# Fitting a helical minibinder to ribosomal protein uL23

The surface this binder covers is made of a short strand with its neighbouring loop, the end of a helix, and the C-terminal tail of the target. It mixes nonpolar side chains with backbone groups available for hydrogen bonding. The target is large ribosomal subunit protein uL23 from the PVC group of bacteria, and the binder is an 86-residue miniprotein that meets it with two helices.

Target sequence: MKNSADIIKKVLLSEKGMILSEEQNKYMFSVAMDANKVEIKRAVEELFNVRVMAVNTMRRKGKKKRLRTARYGMTAASKRAVVTLHADDSINLI

Starting binder sequence: SEEEEERRKVLEVIENARKVREEAKRVVEKGKGEAARKRLKKILKQLRQIYNFLSIDRDYIPEDKLEELEDLKEFIEELQEVIDNQ

Predicted complex (target, then binder):
């Protein structure tokens, strides 16, 4: 069984790329590439003591990046999850 | 940059944790009855959420602020005891 900290890598508070809406009670996380929705739901519920109603995942492709020598390379791919909480629950960090 | 922005946000969360702890202290000192107990439980839940966030984002906490994370953990444990002993 994977540890919740191995599944949830970051809570994304960025003003851009957030689908967060105070009215929609949605929160965005950076998650392990191999995490599935069930694992993400469990991890968020354990870490933040909230009830998760839905999980939507999206994979972000790495970007083309020239290395220091003008050789081609790719930044690492990442996976994000938008987690919808029960209306009575919230994650209040600020 | 994204890393600098994340560090700034971590600092904002740390500062909010200080403000929330001060609110908890005021409620413990001046609050009465079940309303105070309910507010303390909400504060405790928020502080635990903050602690877990900071623990996940630990790499972005400046070294001179790492003691704050331990202080927060101790405060959470003490607040839990206050609530349990009411």
């Amino acid at each position: 069984m994977k540890n919740s900290a191995d599944i949830i890598k970051k809570v994304l508070l960025s003003e851009k790329g957030m689908i967060l809406s105070e009215e929609q009670n949605k929160y965005m996380f950076s998650v392990a590439m191999d995490a599935n929705k069930v694992e993400i739901k469990r991890a968020v519920e354990e870490l933040f003591n909230v009830r998760v109603m839905a999980v939507n995942t999206m994979r972000r492709k790495g970007k083309k990046k020239r290395l220091r020598t003008a050789r081609y390379g790719m930044t690492a791919a990442s996976k994000r999850a938008v987690v919808t909480l029960h209306a009575d629950d919230s994650i209040n960090l600020i | 940059s994204e890393e600098e922005e994340e560090r700034r946000k971590v600092l904002e969360v740390i500062e909010n944790a200080r403000k929330v702890r001060e609110e908890a202290k005021r409620v413990v000192e001046k609050g009465k009855g079940e309303a105070a107990r309910k507010r303390l439980k909400k504060i405790l839940k928020q502080l635990r959420q903050i602690y877990n966030f900071l623990s996940i984002d630990r790499d972005y906490i400046p070294e001179d602020k790492l003691e704050e994370l331990e202080d927060l953990k101790e405060f959470i444990e003490e607040l839990q005891e206050v609530i349990d002993n009411q």

All structures and outcomes here come from computational prediction, and none from an experiment. Each step makes one or more substitutions in the incumbent, the best design so far, and compares the variant with it. Substitutions always refer to the binder.

## The two contact helices

Would you expect Glu5Arg to destabilise the binder–target complex? No, predicted stability stays about the same. Binder Glu5, on helix 1, only grazes target Glu15. Arginine removes a possible repulsion between the acids but finds no steady partner, so this position seems peripheral. The starting design remains the incumbent.

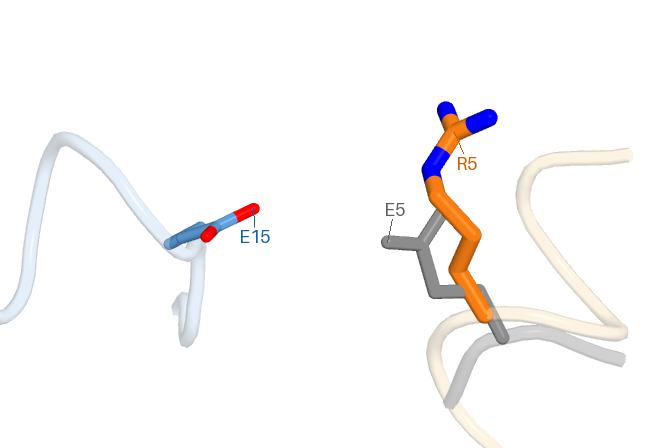
Glu5Arg near target Glu15, with the old side chain in gray, the new one in orange and target residues in blue. Only one of the repeated predictions is pictured each time, with dashes for its possible hydrogen bonds; the text follows the consensus of the predictions, so the two can differ.

Is Lys45Leu + Gln49Leu + Ile56Leu a good or a bad idea for binding? A bad one, as predicted binding drops sharply. All three positions lie on helix 2. Lys45 forms a salt bridge with target Asp89 and a hydrogen bond to the backbone of target Asn49, while Ile56 rests against target Lys9. Gln49 bonds to the backbone of target Phe48, Ser90 and Asn92 and packs against target Phe48 and Ile91. Leucine's side chain can form none of these polar links, and the variant cannot be placed reliably on the target. The step does not separate the three effects.

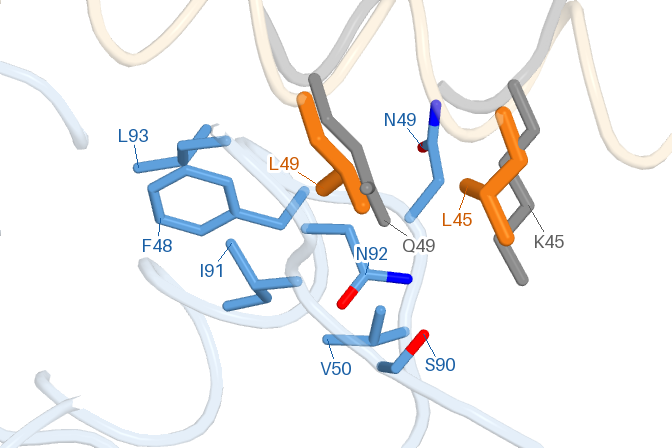
Gln49Leu and Lys45Leu with target Phe48, Asn49, Ser90, Ile91 and Asn92.

Is Lys45Leu + Ile50Phe + Phe53Ile expected to enhance or reduce affinity? It is expected to reduce it greatly, and no trustworthy binding pose emerges. Besides removing the Lys45 links, it reshapes the nonpolar face of helix 2, where Ile50 touches target Leu93 and Phe53 lies across target Val11, Leu13 and Leu93. Moving the aromatic ring one turn along the helix may spoil that fit, though the lost lysine could also be responsible.

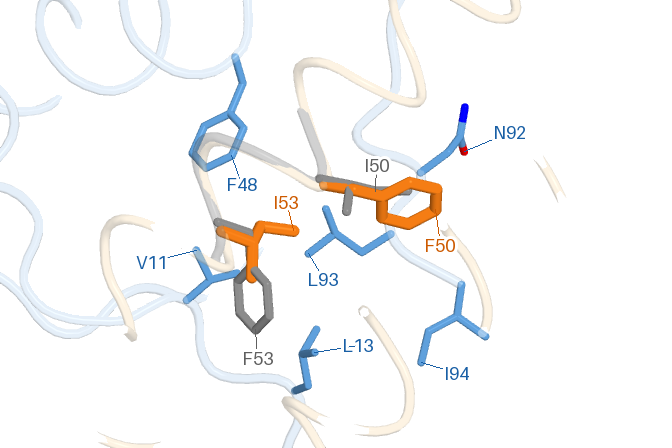
Phe53Ile and Ile50Phe, with the variant laid onto the earlier pose, beside target Val11, Leu13 and Leu93.

Is Asp57Gln predicted to strengthen or weaken binding? It is predicted to strengthen it substantially. Asp57, further along helix 2, hardly reaches target Lys10. Glutamine packs against that lysine and hydrogen-bonds to the backbone of target Val11. It is one carbon longer and can donate as well as accept hydrogen bonds, which probably suits the edge of a strand. This variant becomes the incumbent.

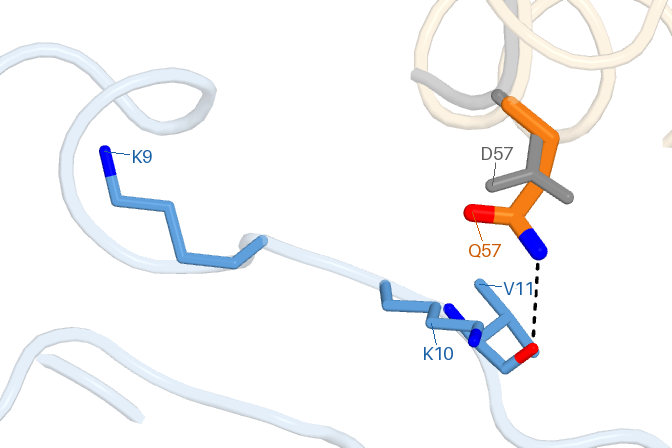
Asp57Gln beside target Lys9, Lys10 and Val11.

## The middle of helix 2 and its surroundings

If Glu12Arg + Gln49Arg + Tyr60Phe were made, would you call the result a stronger or weaker binder? Much weaker, by prediction, with no dependable pose. In the incumbent, Glu12 on helix 1 leans on target Ile94, and Tyr60 on helix 2 packs against and hydrogen-bonds to target Lys10. Phenylalanine lacks the hydroxyl for that bond, and arginine may be too long for the site Gln49 occupies. Any of the three could contribute.

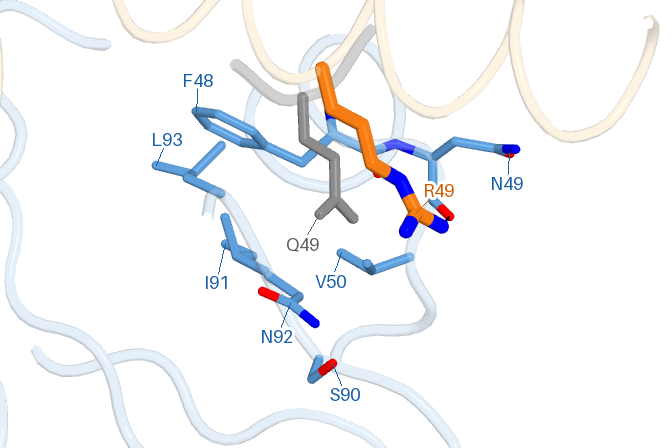
Gln49Arg among target Phe48, Ser90, Ile91 and Asn92.

Would you expect Gln49Ser to destabilise the complex? Yes, it is likely to be severely destabilised. Serine still touches target Phe48 but loses the packing against target Ile91 and all of glutamine's backbone hydrogen bonds. Nearby, binder Gln46 also loses its bond to target Asn92. Serine is polar but apparently too short to span the gap between the target's helix end and its tail.

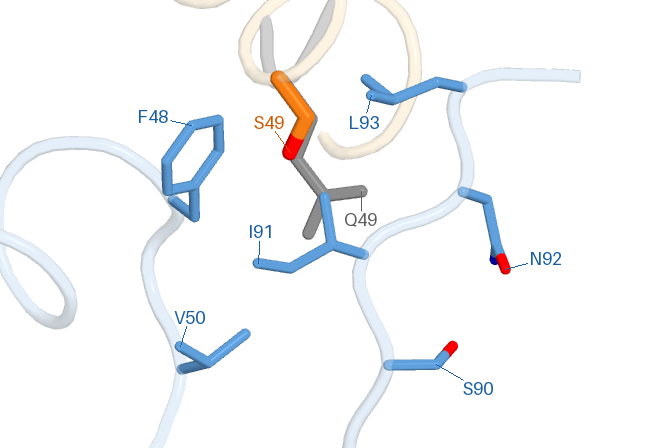
Gln49Ser with target Phe48, Ser90, Ile91 and Asn92.

With Gln57 now in place, is Glu5Arg a good or a bad idea? Neither, really, since predicted binding holds steady. Neither side chain at position 5 keeps a lasting contact with the target. Elsewhere, binder Glu2 gains a salt bridge with target Lys10, while Gln57 loses its bond to target Val11. These shifts may offset each other, and the substitution is not kept.

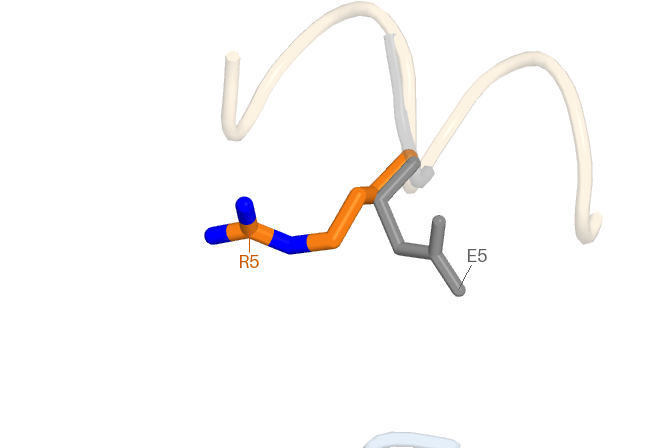
Glu5Arg, with no target residue close enough to be drawn.

Is Gln49Leu on its own expected to enhance or reduce affinity? It is expected to reduce it steeply, leaving no credible pose. Leucine is close to glutamine in size but has no amide to offer the backbone of target Phe48, Ser90 and Asn92. Together with the serine result, this suggests that the site needs both reach and hydrogen bonding. This substitution alone could account for the earlier triple-leucine result.

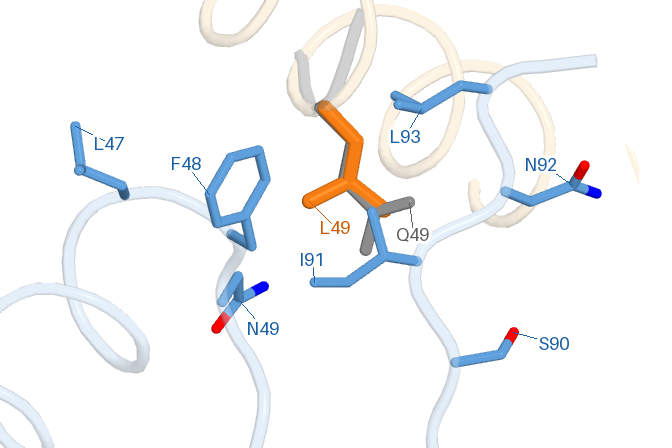
Gln49Leu, with the variant laid onto the earlier pose, near target Phe48, Ser90, Ile91 and Asn92.

Is Glu6Lys + Glu12Met + Phe53Leu predicted to strengthen or weaken binding? It is predicted to weaken it greatly, and the variant has no convincing placement. Glu6 on helix 1 packs and forms a salt bridge with target Lys10, so lysine here sets like charges together. Methionine replaces the glutamate that touches target Ile94, and leucine offers less surface than Phe53 to target Val11, Leu13 and Leu93. Both the charge reversal and the lost ring are plausible causes.

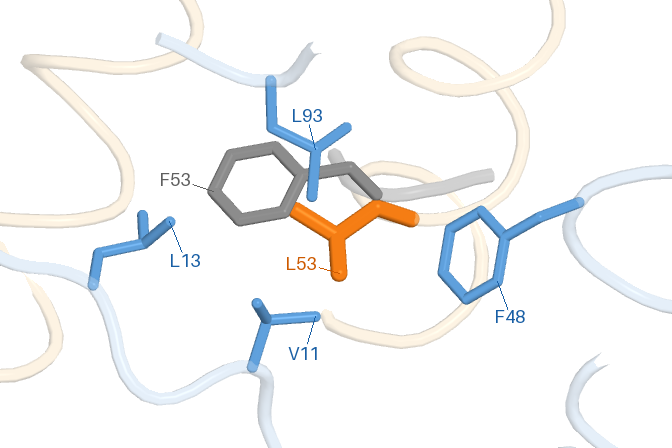
Phe53Leu with target Val11, Leu13, Phe48 and Leu93.

Would Asn16Tyr + Ile50Arg + Ile56Met give a stronger or weaker binder? A far weaker one is predicted. On helix 1, Tyr16 keeps the contact with target Ile94 but lacks asparagine's bond to the backbone of target Leu93. Arg50 still packs against that leucine and adds bonds to the backbone of target Asn92 and Leu93, while Met56 leaves target Lys10 and Phe48 for Ile8.

Binder Gln57 gains a bond to the backbone of target Lys9 but stops packing against target Lys10. Binder Gln46 loses its bond to target Asn92, and binder Phe53 its contact with target Leu13. The new hydrogen bonds apparently do not make up for the disturbed fit.

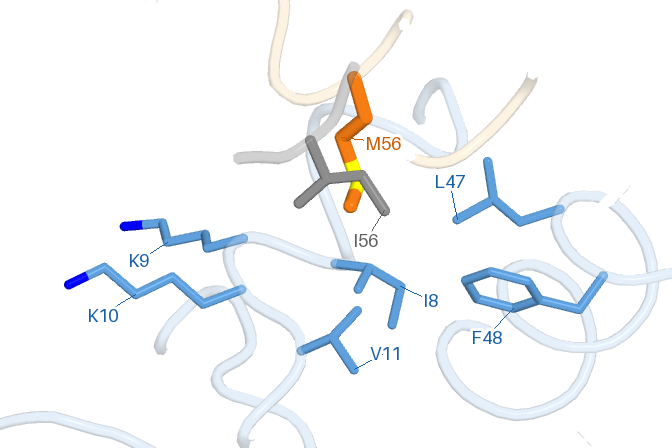
Ile56Met with target Ile8, Lys10 and Phe48.

## Helix 1 and the target's nonpolar patch

Would you expect Glu5Arg + Glu6Met + Lys9Phe to destabilise the complex? No, it is likely to be stabilised. Binder Lys9 touches target Leu13 and bonds to its backbone, whereas phenylalanine spreads across target Leu13, Met18, Leu93 and Ile94. Met6 trades the salt bridge with target Lys10 for packing against target Leu13, and Arg5 now bonds to the backbone of target Ser14.

Binder Ile56 also picks up target Val11. The binder gives up the salt bridge from Lys45 to target Asp89, along with the packing of Glu12 on target Ile94 and of Phe53 on target Leu13. Better coverage of the nonpolar patch is a reasonable explanation for the gain, but no single substitution can claim it. All three enter the incumbent.

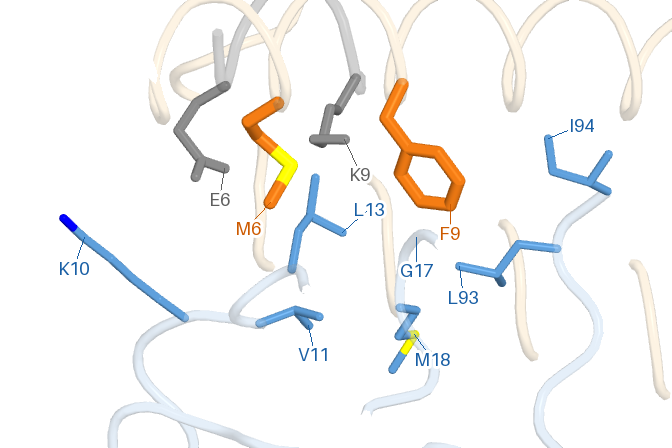
Lys9Phe and Glu6Met with target Leu13, Met18, Leu93 and Ile94.

Is Val13Ile + Lys45Asn + Phe53Glu a good or a bad idea? A bad one, because predicted binding falls steeply and the pose becomes uncertain. Val13 on helix 1 sits against target Leu93 and Ile94, where isoleucine adds bulk. Asparagine may be too short to reach target Asn49 as Lys45 does. The likeliest problem on chemical grounds is Glu53, which brings a charge to the nonpolar target Val11 and Leu93, though its effect is not isolated.

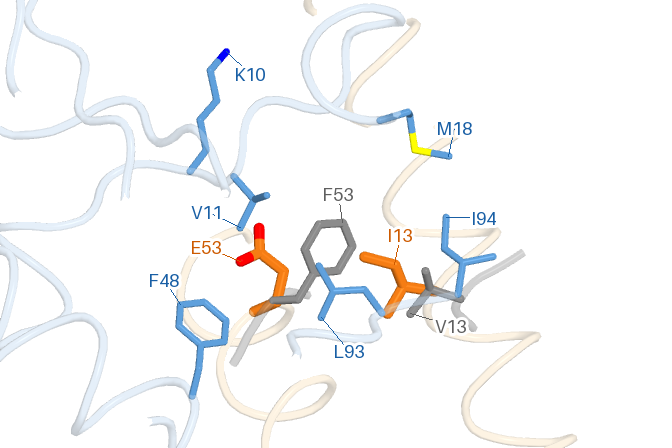
Phe53Glu and Val13Ile with target Val11, Leu93 and Ile94.

Is Phe9Tyr expected to enhance or reduce affinity? It is expected to do neither. Tyrosine keeps the ring's contacts with target Leu13, Met18, Leu93 and Ile94 and also touches target Gly17. The hydroxyl seems to fit without adding much, and Phe9 stays.

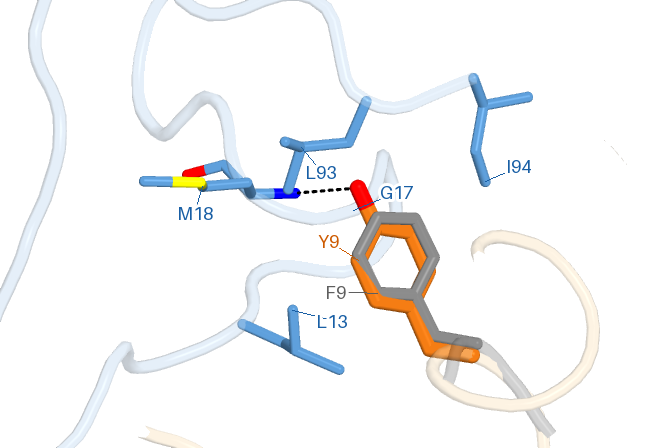
Phe9Tyr with target Leu13, Gly17, Met18, Leu93 and Ile94.

Is Arg5Tyr + Gln49Leu + Phe53Ile predicted to strengthen or weaken binding? It is predicted to weaken it severely, and the binder finds no reliable position. The step replaces the arginine that bonds to target Ser14, the glutamine that bonds to the target's helix end and tail, and the ring lying on target Val11 and Leu93. Since Gln49Leu is already very damaging alone, we learn little about the other two.

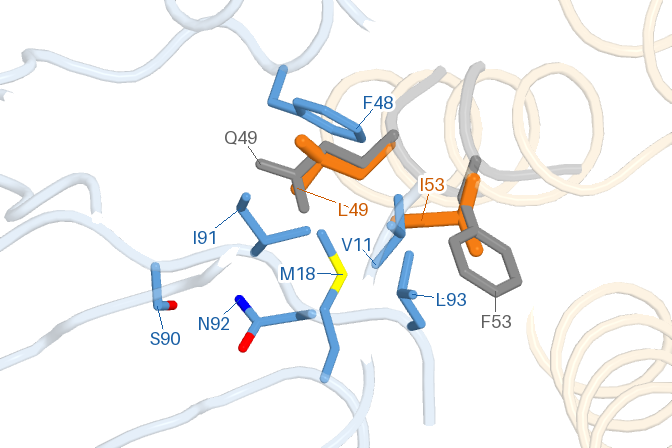
Gln49Leu and Phe53Ile, with the variant laid onto the earlier pose, near target Val11, Phe48, Ile91 and Leu93.

If Asn16His were made, would the binder be stronger or weaker? Neither, as it is predicted to be comparable. Histidine keeps the packing against target Ile94 and loses the bond to the backbone of target Leu93, while binder Phe53 gains contact with target Met18. That hydrogen bond therefore looks dispensable here. The incumbent keeps Asn16.

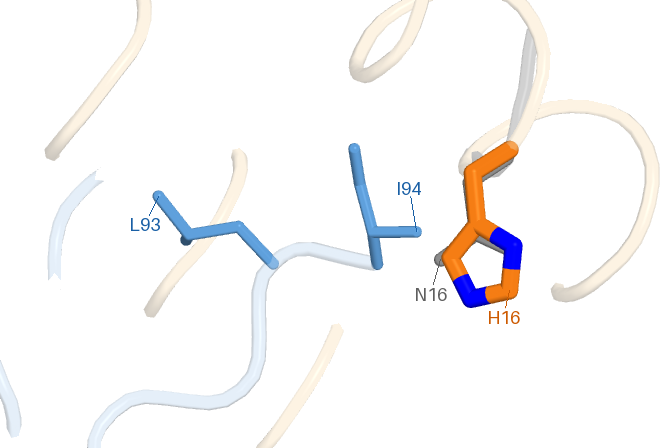
Asn16His beside target Leu93 and Ile94.

## Along the target's helix end, tail and strand

Would you expect Arg48Phe + Asn52Arg + Ile56Val to destabilise the complex? No, its stability likely stays much the same. Binder Arg48 only brushes target Leu47, and the replacing phenylalanine packs against target Asn49, displacing a contact made by binder Lys45. Arg52 loses asparagine's bond to the backbone of target Leu47 but packs against target Leu47 and Phe48. Val56 retains target Lys10 and exchanges target Val11 and Phe48 for Leu47. This side of helix 2 seems to allow more than one arrangement, and the incumbent is unchanged.

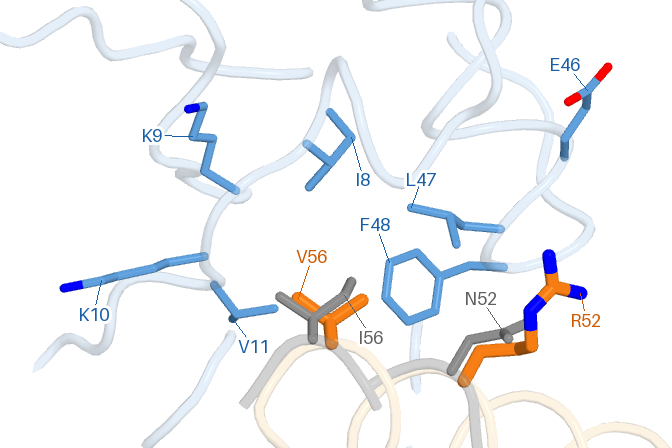
Ile56Val and Asn52Arg with target Lys10, Val11, Leu47 and Phe48.

Is Ile50Met a good or a bad idea? Neither, because predicted binding barely moves. Both side chains pack against target Leu93, suggesting that a medium-sized nonpolar residue serves here whether branched or not. Ile50 is retained.

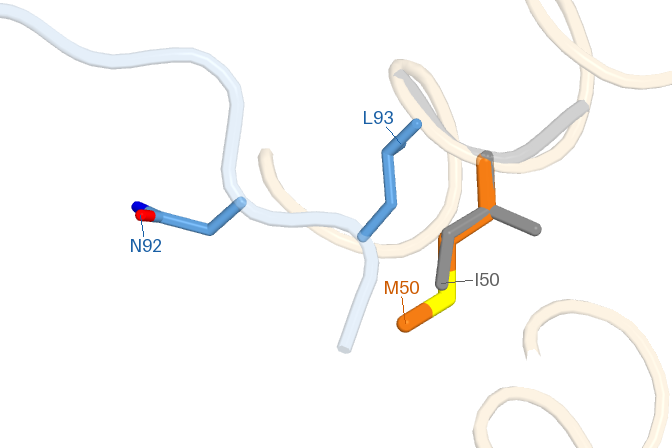
Ile50Met beside target Asn92 and Leu93.

Is Glu12Asp + Asn16Asp + Gln46Ala expected to enhance or reduce affinity? A large reduction is expected, with no secure pose. Glu12 now scarcely touches target Ile94. Asp16 puts a negative charge near the tail, where it cannot donate asparagine's side-chain hydrogen bond and may repel the terminal carboxylate. Alanine removes the side chain with which Gln46 packs against and bonds to target Asn92. The last two changes look more suspect, but neither is tested alone.

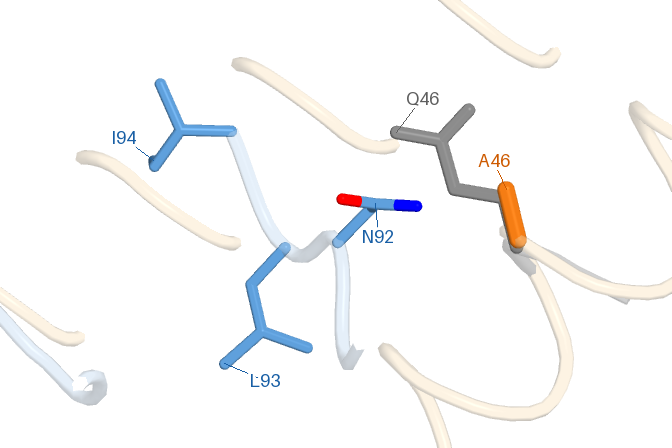
Gln46Ala, with the variant laid onto the earlier pose, near target Asn92, Leu93 and Ile94.

Is Gln57Leu predicted to strengthen or weaken binding? It is predicted to weaken it greatly. Gln57 packs against target Val11 and bonds to its backbone, whereas leucine only skims target Lys9 and Val11. Binder Ile56 also loses target Lys10 and Val11, and binder Lys45 swaps its packing on target Asn49 for the salt bridge with target Asp89.

With aspartate and leucine both faring much worse, a long, neutral, polar side chain appears to seat this end of the helix best. The hydrogen bond may not be the whole reason, since it disappears in the second Glu5Arg step at no evident cost.

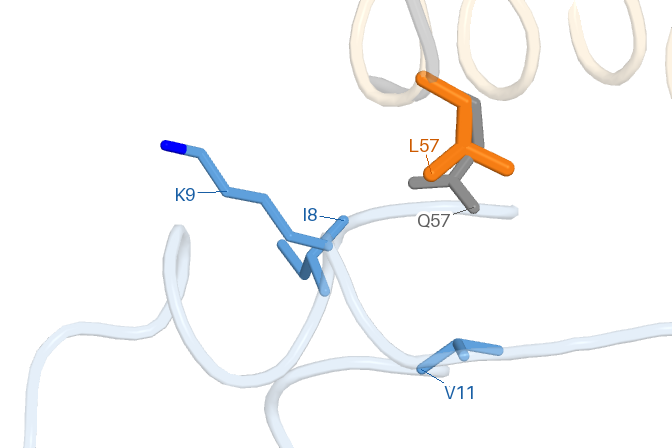
Gln57Leu, with the old binder laid onto the new pose, near target Ile8, Lys9 and Val11.

## What this target wants

The best design carries Glu5Arg + Glu6Met + Lys9Phe + Asp57Gln. It is predicted to bind far better than the starting design, and its interface is modelled with confidence.

Final binder sequence: SEEERMRRFVLEVIENARKVREEAKRVVEKGKGEAARKRLKKILKQLRQIYNFLSIQRDYIPEDKLEELEDLKEFIEELQEVIDNQ

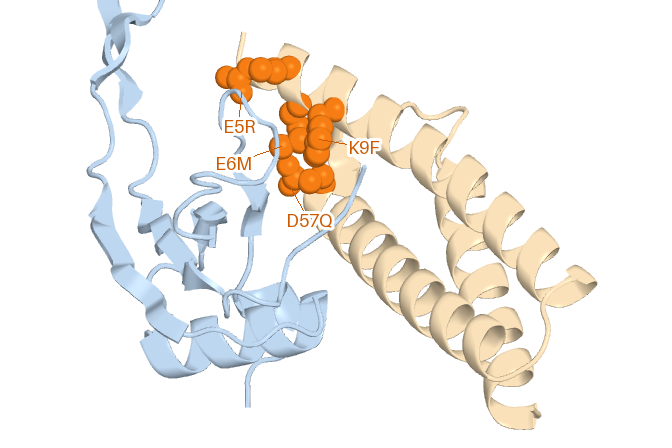
The final complex, with the target in pale blue, the binder in pale orange and the side chains that differ from the start as orange spheres.

The predictions most clearly favor glutamine at binder positions 49 and 57. Gln49 bonds to the target backbone at Phe48, Ser90 and Asn92, and Gln57 engages the target strand at Val11. Single substitutions argue against serine or leucine at 49, and against aspartate or leucine at 57.

They also favor nonpolar cover for target Val11, Leu13, Met18, Leu93 and Ile94. On the binder, this comes from phenylalanine or tyrosine at 9 and isoleucine or methionine at 50, supported by Met6, Val13 and Phe53. Binder Arg5, Lys45 and Gln46 add backbone hydrogen bonds around the patch, although Glu5Arg alone brings no predicted gain.

Every variant that replaces binder Lys45, Gln46 or Phe53 fares much worse, but always alongside other substitutions, so keeping them is a precaution. Binder position 16 accepts histidine, and positions 48, 52 and 56 tolerate a joint change. The predictions give little reason to chase salt bridges, since the best design does without those to target Lys10 and Asp89. They caution most against replacing an amide that reaches the target's backbone at binder position 49 or 57 with a purely nonpolar side chain.